# Antibody recognition of an MmcQ/YjbR family protein

The target is an MmcQ/YjbR family DNA-binding protein from Actinomycetota: MATMTDLDELALALPHATKERDGEGRPAYKVHGKLFCLHRSRRPDAVDPATGERLDDVLMFRVADLDVKELLLSDDRGIYFTTPHFNGYPAVLVRIPELAHLDRGELHDLVAEAWLTRAQKRVAKAWLAENAEG

The starting antibody Fv, numbered sequentially along each chain: VH: QVQLVQSGAEVKKPGASVKVSCKASGYTFTKYDVHWVRQAPGQGLEWMGRINPNNGLTKYAPRLQDRVTMTRDTSTSTVYMELSSLRSEDTAVYYCARKANHSMDYWGQGTTVTVSS VL: DVVMTQSPLSLPVTLGQPASISCKSSQSVVESNGEAYLNWFQQRPGQSPRRLIYEVDERASGVPDRFSGSGSGTDFTLKISRVEAEDVGVYYCMQNLEFPDTFGQGTRLEIK

Here is the predicted structure of the unmutated complex.
């Protein structure tokens, strides 16, 4: 059962990963100054269908490509979603309470994949070599 | 190779309609929105609207929403933009563009539409 | 609508010298958490626009490293470290964080 604390730990364990916070304390995770995961502000594309209010618990994770995006969106647990704003953008959205449906290993894979989309090739290759299951 | 190839130049009279086509190739047509942008002679770029080719849903610039219609044909990987009730100020080059990474990464060659009395 | 204001509108530059183009938005187009939807396009004479920069500072494929983008909030800059003859054209910023998408009015770069 994964939490925001797990996300923070897993993201910051990746090489050259840094965290920034907005004025509301929402974290954004970057590598080489490039965003790979964040807690989104209240954006008009992401609303609660029951109330119409903008969501304030949405995480964004970059993914490798649009095929990986489609695979995650097809997950029948309903954890991953997207909005029209993200058409043609390789990212998935997760509401913070839905983290509880991921174990720490699944969250690690999601976070590491996001980091790999932004990490310099040499850094990513070195990390993969050390972290491949032997 | 990603390509967007547009239909040829049009000359129209005020009050007529024009329909410009934009044929996509080299990528999965339904995975990327297509945007339309126009440019009057000597002027800047004006966003007109967009279409999601997968489901046909559109959003139009408010200034044009009463006159613009965008459609697509997934069997030919083609989007269409139709502008009705043409006025002389609609004289422009009309571009289609694919949206990727929140930006327009590939643009058509442009279609000149001339509206003259 | 978010108004995008570019300055200068006309930019004569000597070959080999740096150039800087400002784009200011009437409201923030970058979330304070770093989510950003500010783009730069180049339009060479007689051609379609070409994407240079997306997400404020991401160089598009095939764009030379002499082009860079920066900025935050409402203030953004496109820089060309050493202007070359092929850089002649009109440069547009665009935001797509808030509907509808809007462009700056353009900056025409010329060689003096």
């Amino acid at each position: 059962m994964a939490t925001m604390t797990d996300l923070d730990e897993l993201a910051l364990a990746l090489p050259h990963a840094t965290k920034e916070r907005d004025g509301e304390g929402r974290p954004a995770y970057k590598v080489h100054g490039k965003l790979f995961c964040l807690h989104r502000s209240r954006r008009p594309d992401a609303v609660d269908p029951a109330t119409g209010e903008r969501l304030d618990d949405v995480l964004m994770f970059r993914v490798a490509d649009l095929d990986v995006k489609e695979l995650l969106l097809s997950d029948d647990r309903g954890i991953y979603f997207t909005t029209p704003h993200f058409n043609g953008y390789p990212a998935v959205l997760v509401r913070i309470p839905e983290l509880a449906h991921l174990d720490r290993g699944e969250l690690h894979d999601l976070v590491a994949e996001a980091w790999l989309t932004r990490a310099q090739k040499r850094v990513a290759k070195a990390w993969l070599a050390e972290n491949a299951e032997g | 190779q990603v390509q967007l190839v547009q239909s040829g130049a049009e000359v129209k009279k005020p009050g007529a309609s024009v329909k410009v086509s934009c044929k996509a190739s080299g990528y999965t047509f339904t995975k990327y929105d297509v945007h339309w942008v126009r440019q009057a002679p000597g002027q800047g770029l004006e966003w007109m609207g967009r279409i999601n080719p997968n489901n046909g849903l559109t959003k139009y610039a408010p200034r044009l929403q009463d006159r613009v219609t965008m459609t697509r044909d997934t069997s030919t990987s083609t989007v269409y933009m139709e502008l009705s009730s043409l006025r002389s100020e609609d004289t422009a080059v009309y571009y289609c563009a694919r949206k990727a990474n929140h930006s327009m990464d590939y643009w058509g060659q442009g279609t000149t539409v001339t509206v003259s009395s | 609508d978010v108004v995008m204001t570019q300055s200068p509108l006309s930019l004569p530059v000597t070959l080999g010298q740096p150039a800087s183009i400002s784009c200011k938005s009437s409201q923030s187009v970058v979330e304070s958490n770093g989510e950003a939807y500010l783009n730069w396009f180049q339009q060479r004479p007689g051609q379609s626009p070409r994407r240079l920069i997306y997400e404020v500072d991401e160089r598009a494929s095939g764009v030379p490293d002499r082009f860079s983008g920066s900025g935050s909030g409402t203030d953004f800059t496109l820089k060309i470290s050493r202007v070359e003859a092929e850089d002649v054209g009109v440069y547009y910023c665009m935001q797509n964080l808030e509907f509808p998408d809007t462009f700056g009015q353009g900056t025409r770069l010329e060689i003096k």

All structures and outcomes here are a model's predictions, plausible but untested by experiment.

## Candidate 1

Heavy-chain N101I + light-chain E98W replaces an asparagine that touches target Gly88 and Tyr89 and a glutamate paired with target Arg43. The pair is expected to hurt greatly. No reliable binding arrangement emerges, and neither substitution can be singled out.

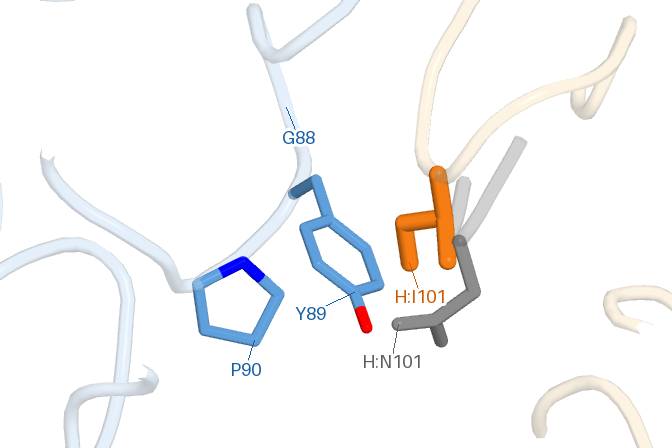
Heavy-chain N101I near target Gly88, Tyr89 and Pro90, with the old side chain gray, the new one orange and target residues blue. In every panel, a dashed line is a polar contact in that particular model; the text follows the consensus of the predictions, so the two can differ.

## Candidate 2

In light-chain Y37R+E98M, the original tyrosine lies against target His85 and the glutamate pairs with target Arg43. Binding is far less likely by the model, which cannot place the antibody with confidence. Either lost contact could matter.

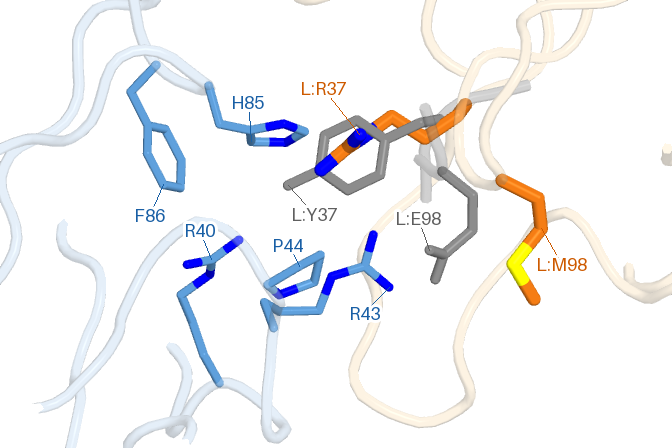
Light-chain Y37R+E98M near target Arg40, Arg43, His85 and Phe86.

## Candidate 3

Heavy-chain Y32F+D33S+N101L + light-chain N96S alters contacts with target Leu66, Asn87, Gly88, Tyr89 and, marginally, His85. This is expected to hurt badly. The complex is uncertain, though losing the hydrogen bond from heavy-chain Asp33 to target Asn87 may contribute.

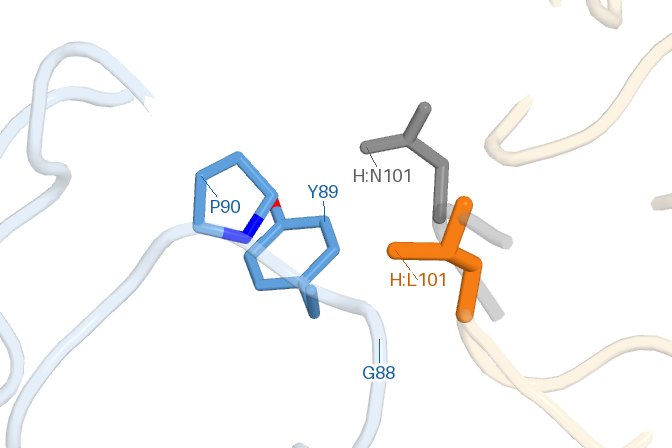
Heavy-chain N101L beside target Gly88, Tyr89 and Pro90.

## Candidate 4

Heavy-chain H102Y replaces a histidine that hydrogen-bonds to the target's His85 backbone and rests against His85, Phe86 and Tyr89. By the model, the candidate is much less likely to bind. It has no dependable placement, perhaps because the larger ring fits these surroundings poorly.

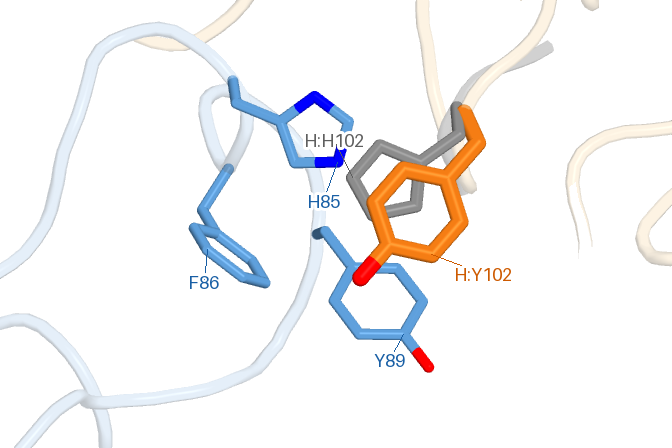
Heavy-chain H102Y among target His85, Phe86 and Tyr89.

## Candidate 5

Heavy-chain Y32T+N52D + light-chain D57E+E98K changes residues that, respectively, touch the target's Leu66 and Gly88, graze Asn87, pair with Lys34 and pair with Arg43. The set is expected to hurt severely. No clear interface forms; repulsion between light-chain Lys98 and target Arg43 is one possible cause.

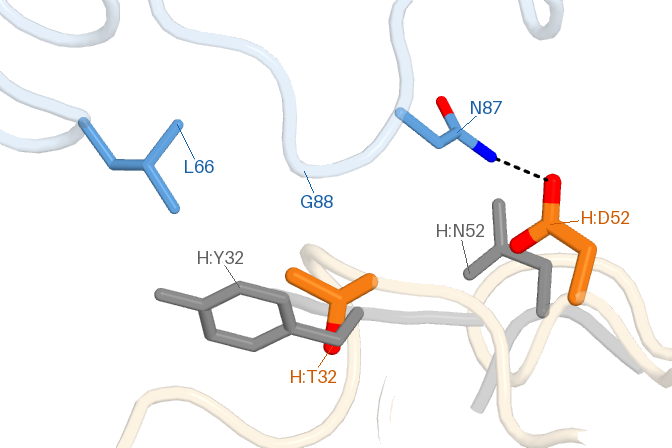
Heavy-chain Y32T+N52D near target Leu66, Asn87 and Gly88.

## Candidate 6

In light-chain G34L+Y37K+E55M+E58Y, the glycine grazes target Leu35, the tyrosine touches target His85, and the glutamates engage target Tyr89, Lys34 and Arg118. Modelled binding becomes far less likely, with no settled orientation. Removing two acids opposite basic residues plausibly contributes.

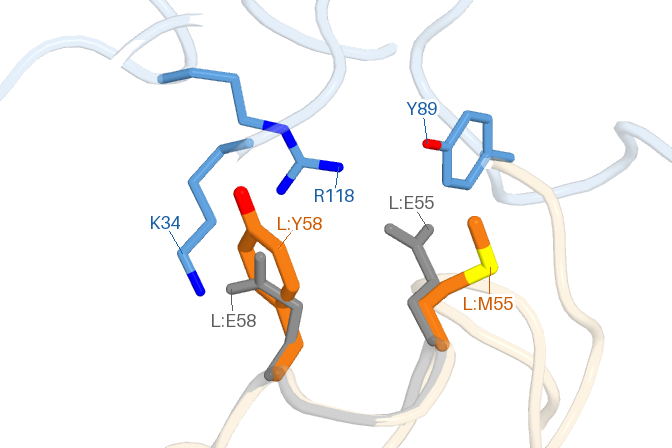
Light-chain E55M+E58Y overlaid on the parent complex, near target Lys34, Tyr89 and Arg118.

## Candidate 7

Light-chain E35W replaces a glutamate that touches target Leu38 and forms a salt bridge with target Arg40. It is expected to hurt. Tryptophan reaches target Leu35, Leu38, Met60, Phe86 and Tyr89, and light-chain Asn33 gains contact with target Ala28. The broader nonpolar contact apparently fails to repay the lost charge pair.

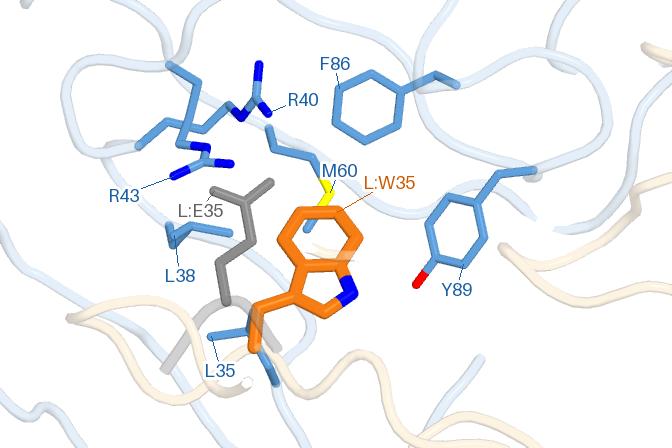
Light-chain E35W among target Leu35, Leu38, Arg40, Met60, Phe86 and Tyr89.

## Candidate 8

Heavy-chain K31F + light-chain N33S replaces a lysine that touches target Leu66 and pairs with target Asp67, and an asparagine against target Leu38. The combination is expected to help and becomes the parent sequence.

Heavy-chain Phe31 lies against target Leu66 and Glu70 and makes a backbone hydrogen bond with target Gly88, while the serine keeps the asparagine's contact. These gains may outweigh the salt bridge, but either substitution could be responsible.

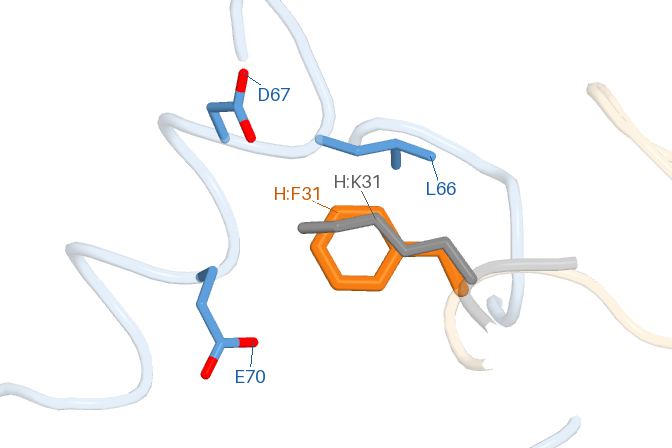
Heavy-chain K31F beside target Leu66, Asp67 and Glu70.

## Candidate 9

Heavy-chain F31L+N101G + light-chain E55R+E58V alters heavy-chain contacts with target Leu66, Glu70, Gly88 and Tyr89, and light-chain salt bridges to target Lys34 and Arg118. The model finds binding far less likely and gives no trustworthy complex. Lost charge pairing, with an arginine now opposite target Arg118, is a likely cause.

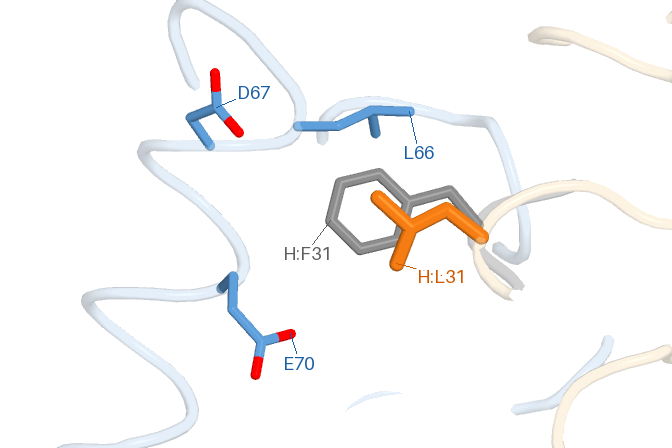
Heavy-chain F31L overlaid on the parent complex, near target Leu66, Asp67 and Glu70.

## Candidate 10

In heavy-chain T28N+D33Y+N52Y+H102Y, the threonine has no steady contact, the aspartate hydrogen-bonds to target Asn87, the asparagine grazes that residue, and the histidine touches target His85 and Tyr89. This candidate is more likely to bind, by the model, and becomes the parent sequence.

Heavy-chain Tyr33 and Tyr52 meet target Pro84, plausibly because aromatic faces suit a proline ring. Heavy-chain Tyr102 keeps the histidine's partners, and heavy-chain Lys99 gains a hydrogen bond to target His85. Heavy-chain Phe31 and Tyr32 shift from target Leu66 to Asn87, the former losing its bond to target Gly88. Given candidate 4, tolerance of H102Y seems to depend on its neighbors.

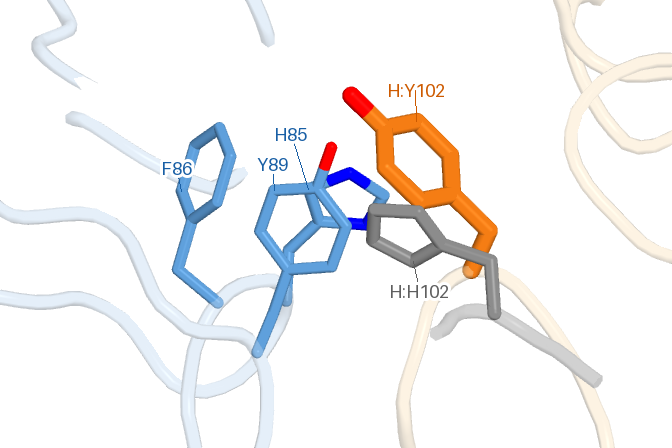
Heavy-chain H102Y beside target His85, Phe86 and Tyr89.

## Candidate 11

Heavy-chain F31W enlarges a residue that touches target Asn87 and bonds to it through the backbone. Predicted binding is essentially unchanged, so the parent sequence stays. Tryptophan makes the same contacts, suggesting that extra ring area adds little.

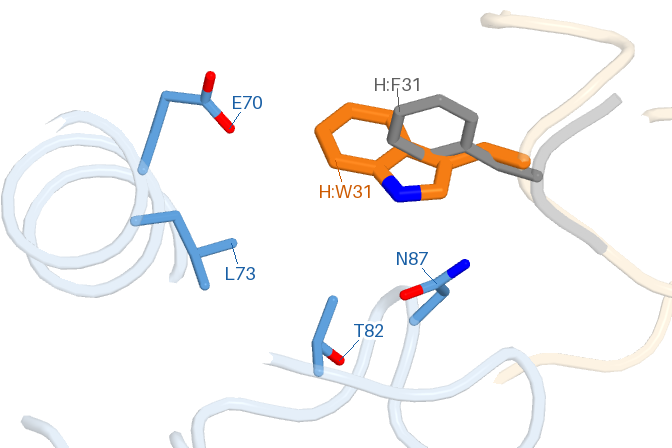
Heavy-chain F31W near target Glu70, Leu73, Thr82 and Asn87.

## Candidate 12

Heavy-chain K99L replaces the lysine hydrogen-bonded to target His85. This alone is expected to hurt greatly. Leucine only brushes target Pro84 and His85, and light-chain Ser33 loses target Arg40. The missing amine probably matters, despite a new bond from heavy-chain Asn101 to the target's Tyr89 backbone.

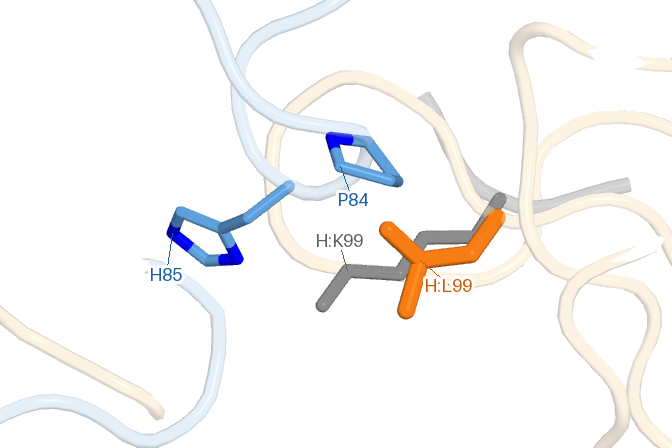
Heavy-chain K99L beside target Pro84 and His85.

## Candidate 13

Heavy-chain F31W+N101Q changes the ring against target Asn87 and an asparagine that bonds to the target's Gly88 backbone and touches Tyr89. By the model, binding is less likely. Tryptophan keeps the ring's contacts, while glutamine retains only target Tyr89. Since F31W alone is neutral, the longer glutamine is probably the poor fit.

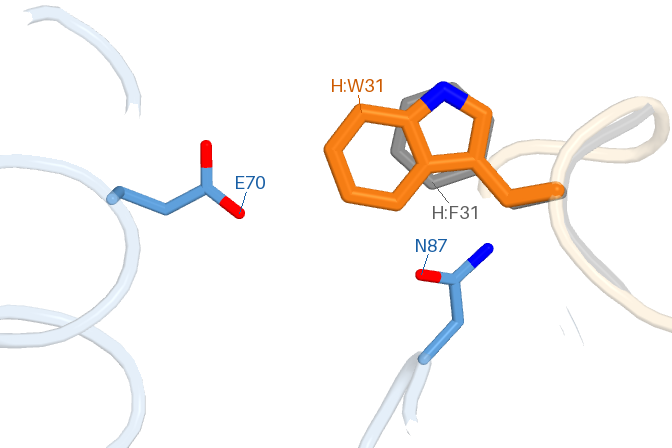
Heavy-chain F31W near target Glu70 and Asn87.

## Candidate 14

Heavy-chain Y102G + light-chain S33N replaces a ring against target His85 and Tyr89 and a serine against target Arg40. Together they are expected to hurt badly. Glycine makes no lasting contact, light-chain Asn33 and Glu35 meet target Leu38, and light-chain Glu31 no longer rests on target Arg43. Lost aromatic packing is the likelier cause, though it is not isolated.

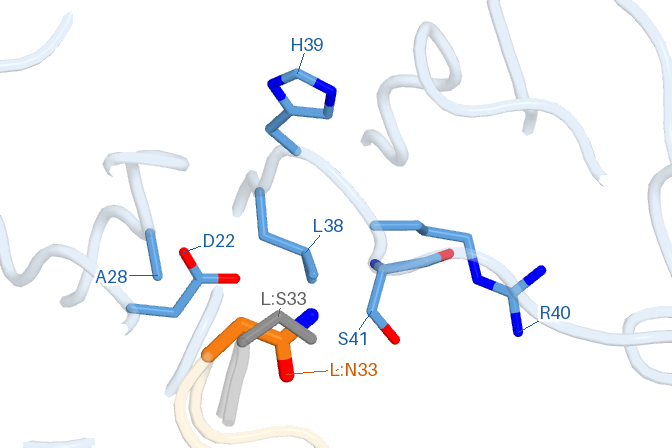
Light-chain S33N near target Asp22, Leu38, Arg40 and Ser41.

## Candidate 15

Heavy-chain A100Q + light-chain E31Y+S32K+S33L changes an alanine grazing target Asn87, a glutamate engaging target Ser41 and Arg43, and serines near target Asp22, Ser41 and Arg40. The result is far less likely to bind, by the model.

Glutamine bonds to the target's Gly88 backbone, tyrosine keeps the glutamate's partners, lysine stays peripheral, and leucine reaches target Glu20, Arg21, Asp22 and Lys30. These contacts do not explain the decline, although lost negative charge near target Arg43 might.

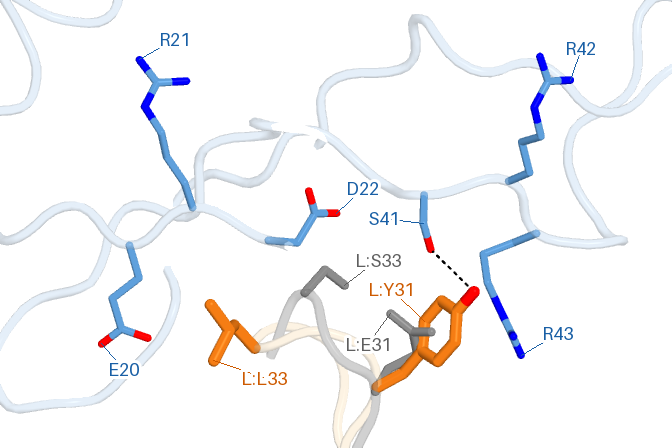
Light-chain E31Y+S33L near target Glu20, Asp22, Ser41 and Arg43, with the parent overlaid on the candidate's complex.

## Candidate 16

Heavy-chain N101G removes the side chain that bonds to the target's Gly88 backbone and touches Tyr89. The substitution is expected to help and enters the parent sequence.

Glycine forms a backbone-to-backbone hydrogen bond with target His85. Heavy-chain Ala100 gains contact with target Gly88, heavy-chain Tyr102 with target Phe86, and light-chain Glu35 with target Leu38, while light-chain Leu97 loses its bond to target Arg43. A small, flexible residue probably lets the loop settle closer, a benefit absent or masked in candidate 9.

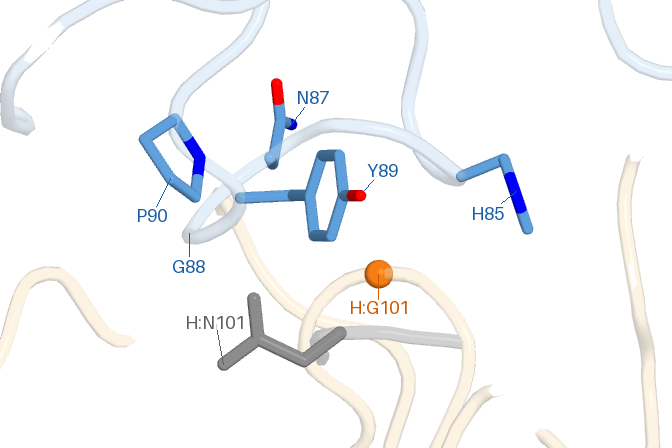
Heavy-chain N101G near target His85, Asn87, Gly88 and Tyr89.

## Candidate 17

Heavy-chain Y52K + light-chain E31R replaces a ring on target Pro84 and the glutamate engaging target Ser41 and Arg43. This is expected to hurt severely, leaving the complex poorly defined. Lost proline packing and repulsion between arginines may both contribute.

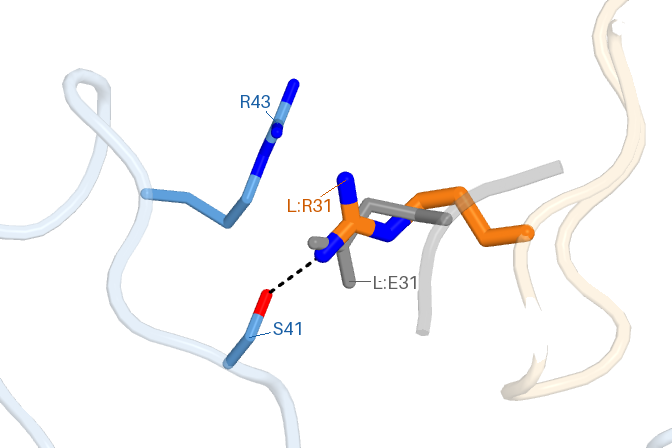
Light-chain E31R beside target Ser41 and Arg43.

## What the target favors

Candidate 16 is the best overall and, by the model, far more likely to bind than the starting antibody, with a confidently predicted interface. It carries heavy-chain T28N+K31F+D33Y+N52Y+N101G+H102Y + light-chain N33S.

Its sequence: VH: QVQLVQSGAEVKKPGASVKVSCKASGYNFTFYYVHWVRQAPGQGLEWMGRIYPNNGLTKYAPRLQDRVTMTRDTSTSTVYMELSSLRSEDTAVYYCARKAGYSMDYWGQGTTVTVSS VL: DVVMTQSPLSLPVTLGQPASISCKSSQSVVESSGEAYLNWFQQRPGQSPRRLIYEVDERASGVPDRFSGSGSGTDFTLKISRVEAEDVGVYYCMQNLEFPDTFGQGTRLEIK

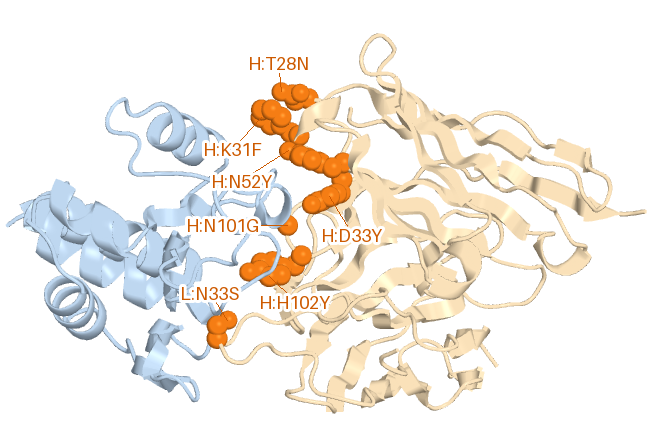
The final complex, with the target pale blue, the antibody pale orange and side chains that differ from the start as orange spheres.

The predictions favor a heavy chain fitted closely around target Pro84 to Tyr89. Aromatic residues supply much of the packing: heavy-chain Phe31 and Tyr32 at target Asn87, heavy-chain Tyr33 and Tyr52 at target Pro84, and, given suitable neighbors, heavy-chain Tyr102 at target His85, Phe86 and Tyr89. Heavy-chain Lys99 and the compact Gly101 add hydrogen bonds to target His85.

On the light chain they favor acids: Glu31 facing target Ser41 and Arg43, Glu35 facing target Arg40, and Glu55, Asp57 and Glu58 facing target Lys34 and Arg118. They disfavor replacing these acids with basic or nonpolar residues, although only Glu35 is tested alone. They also argue against a nonpolar residue at heavy-chain 99, bulk at 101 and loss of the ring at 102. Extra contact appears to be a poor exchange for well-matched charge.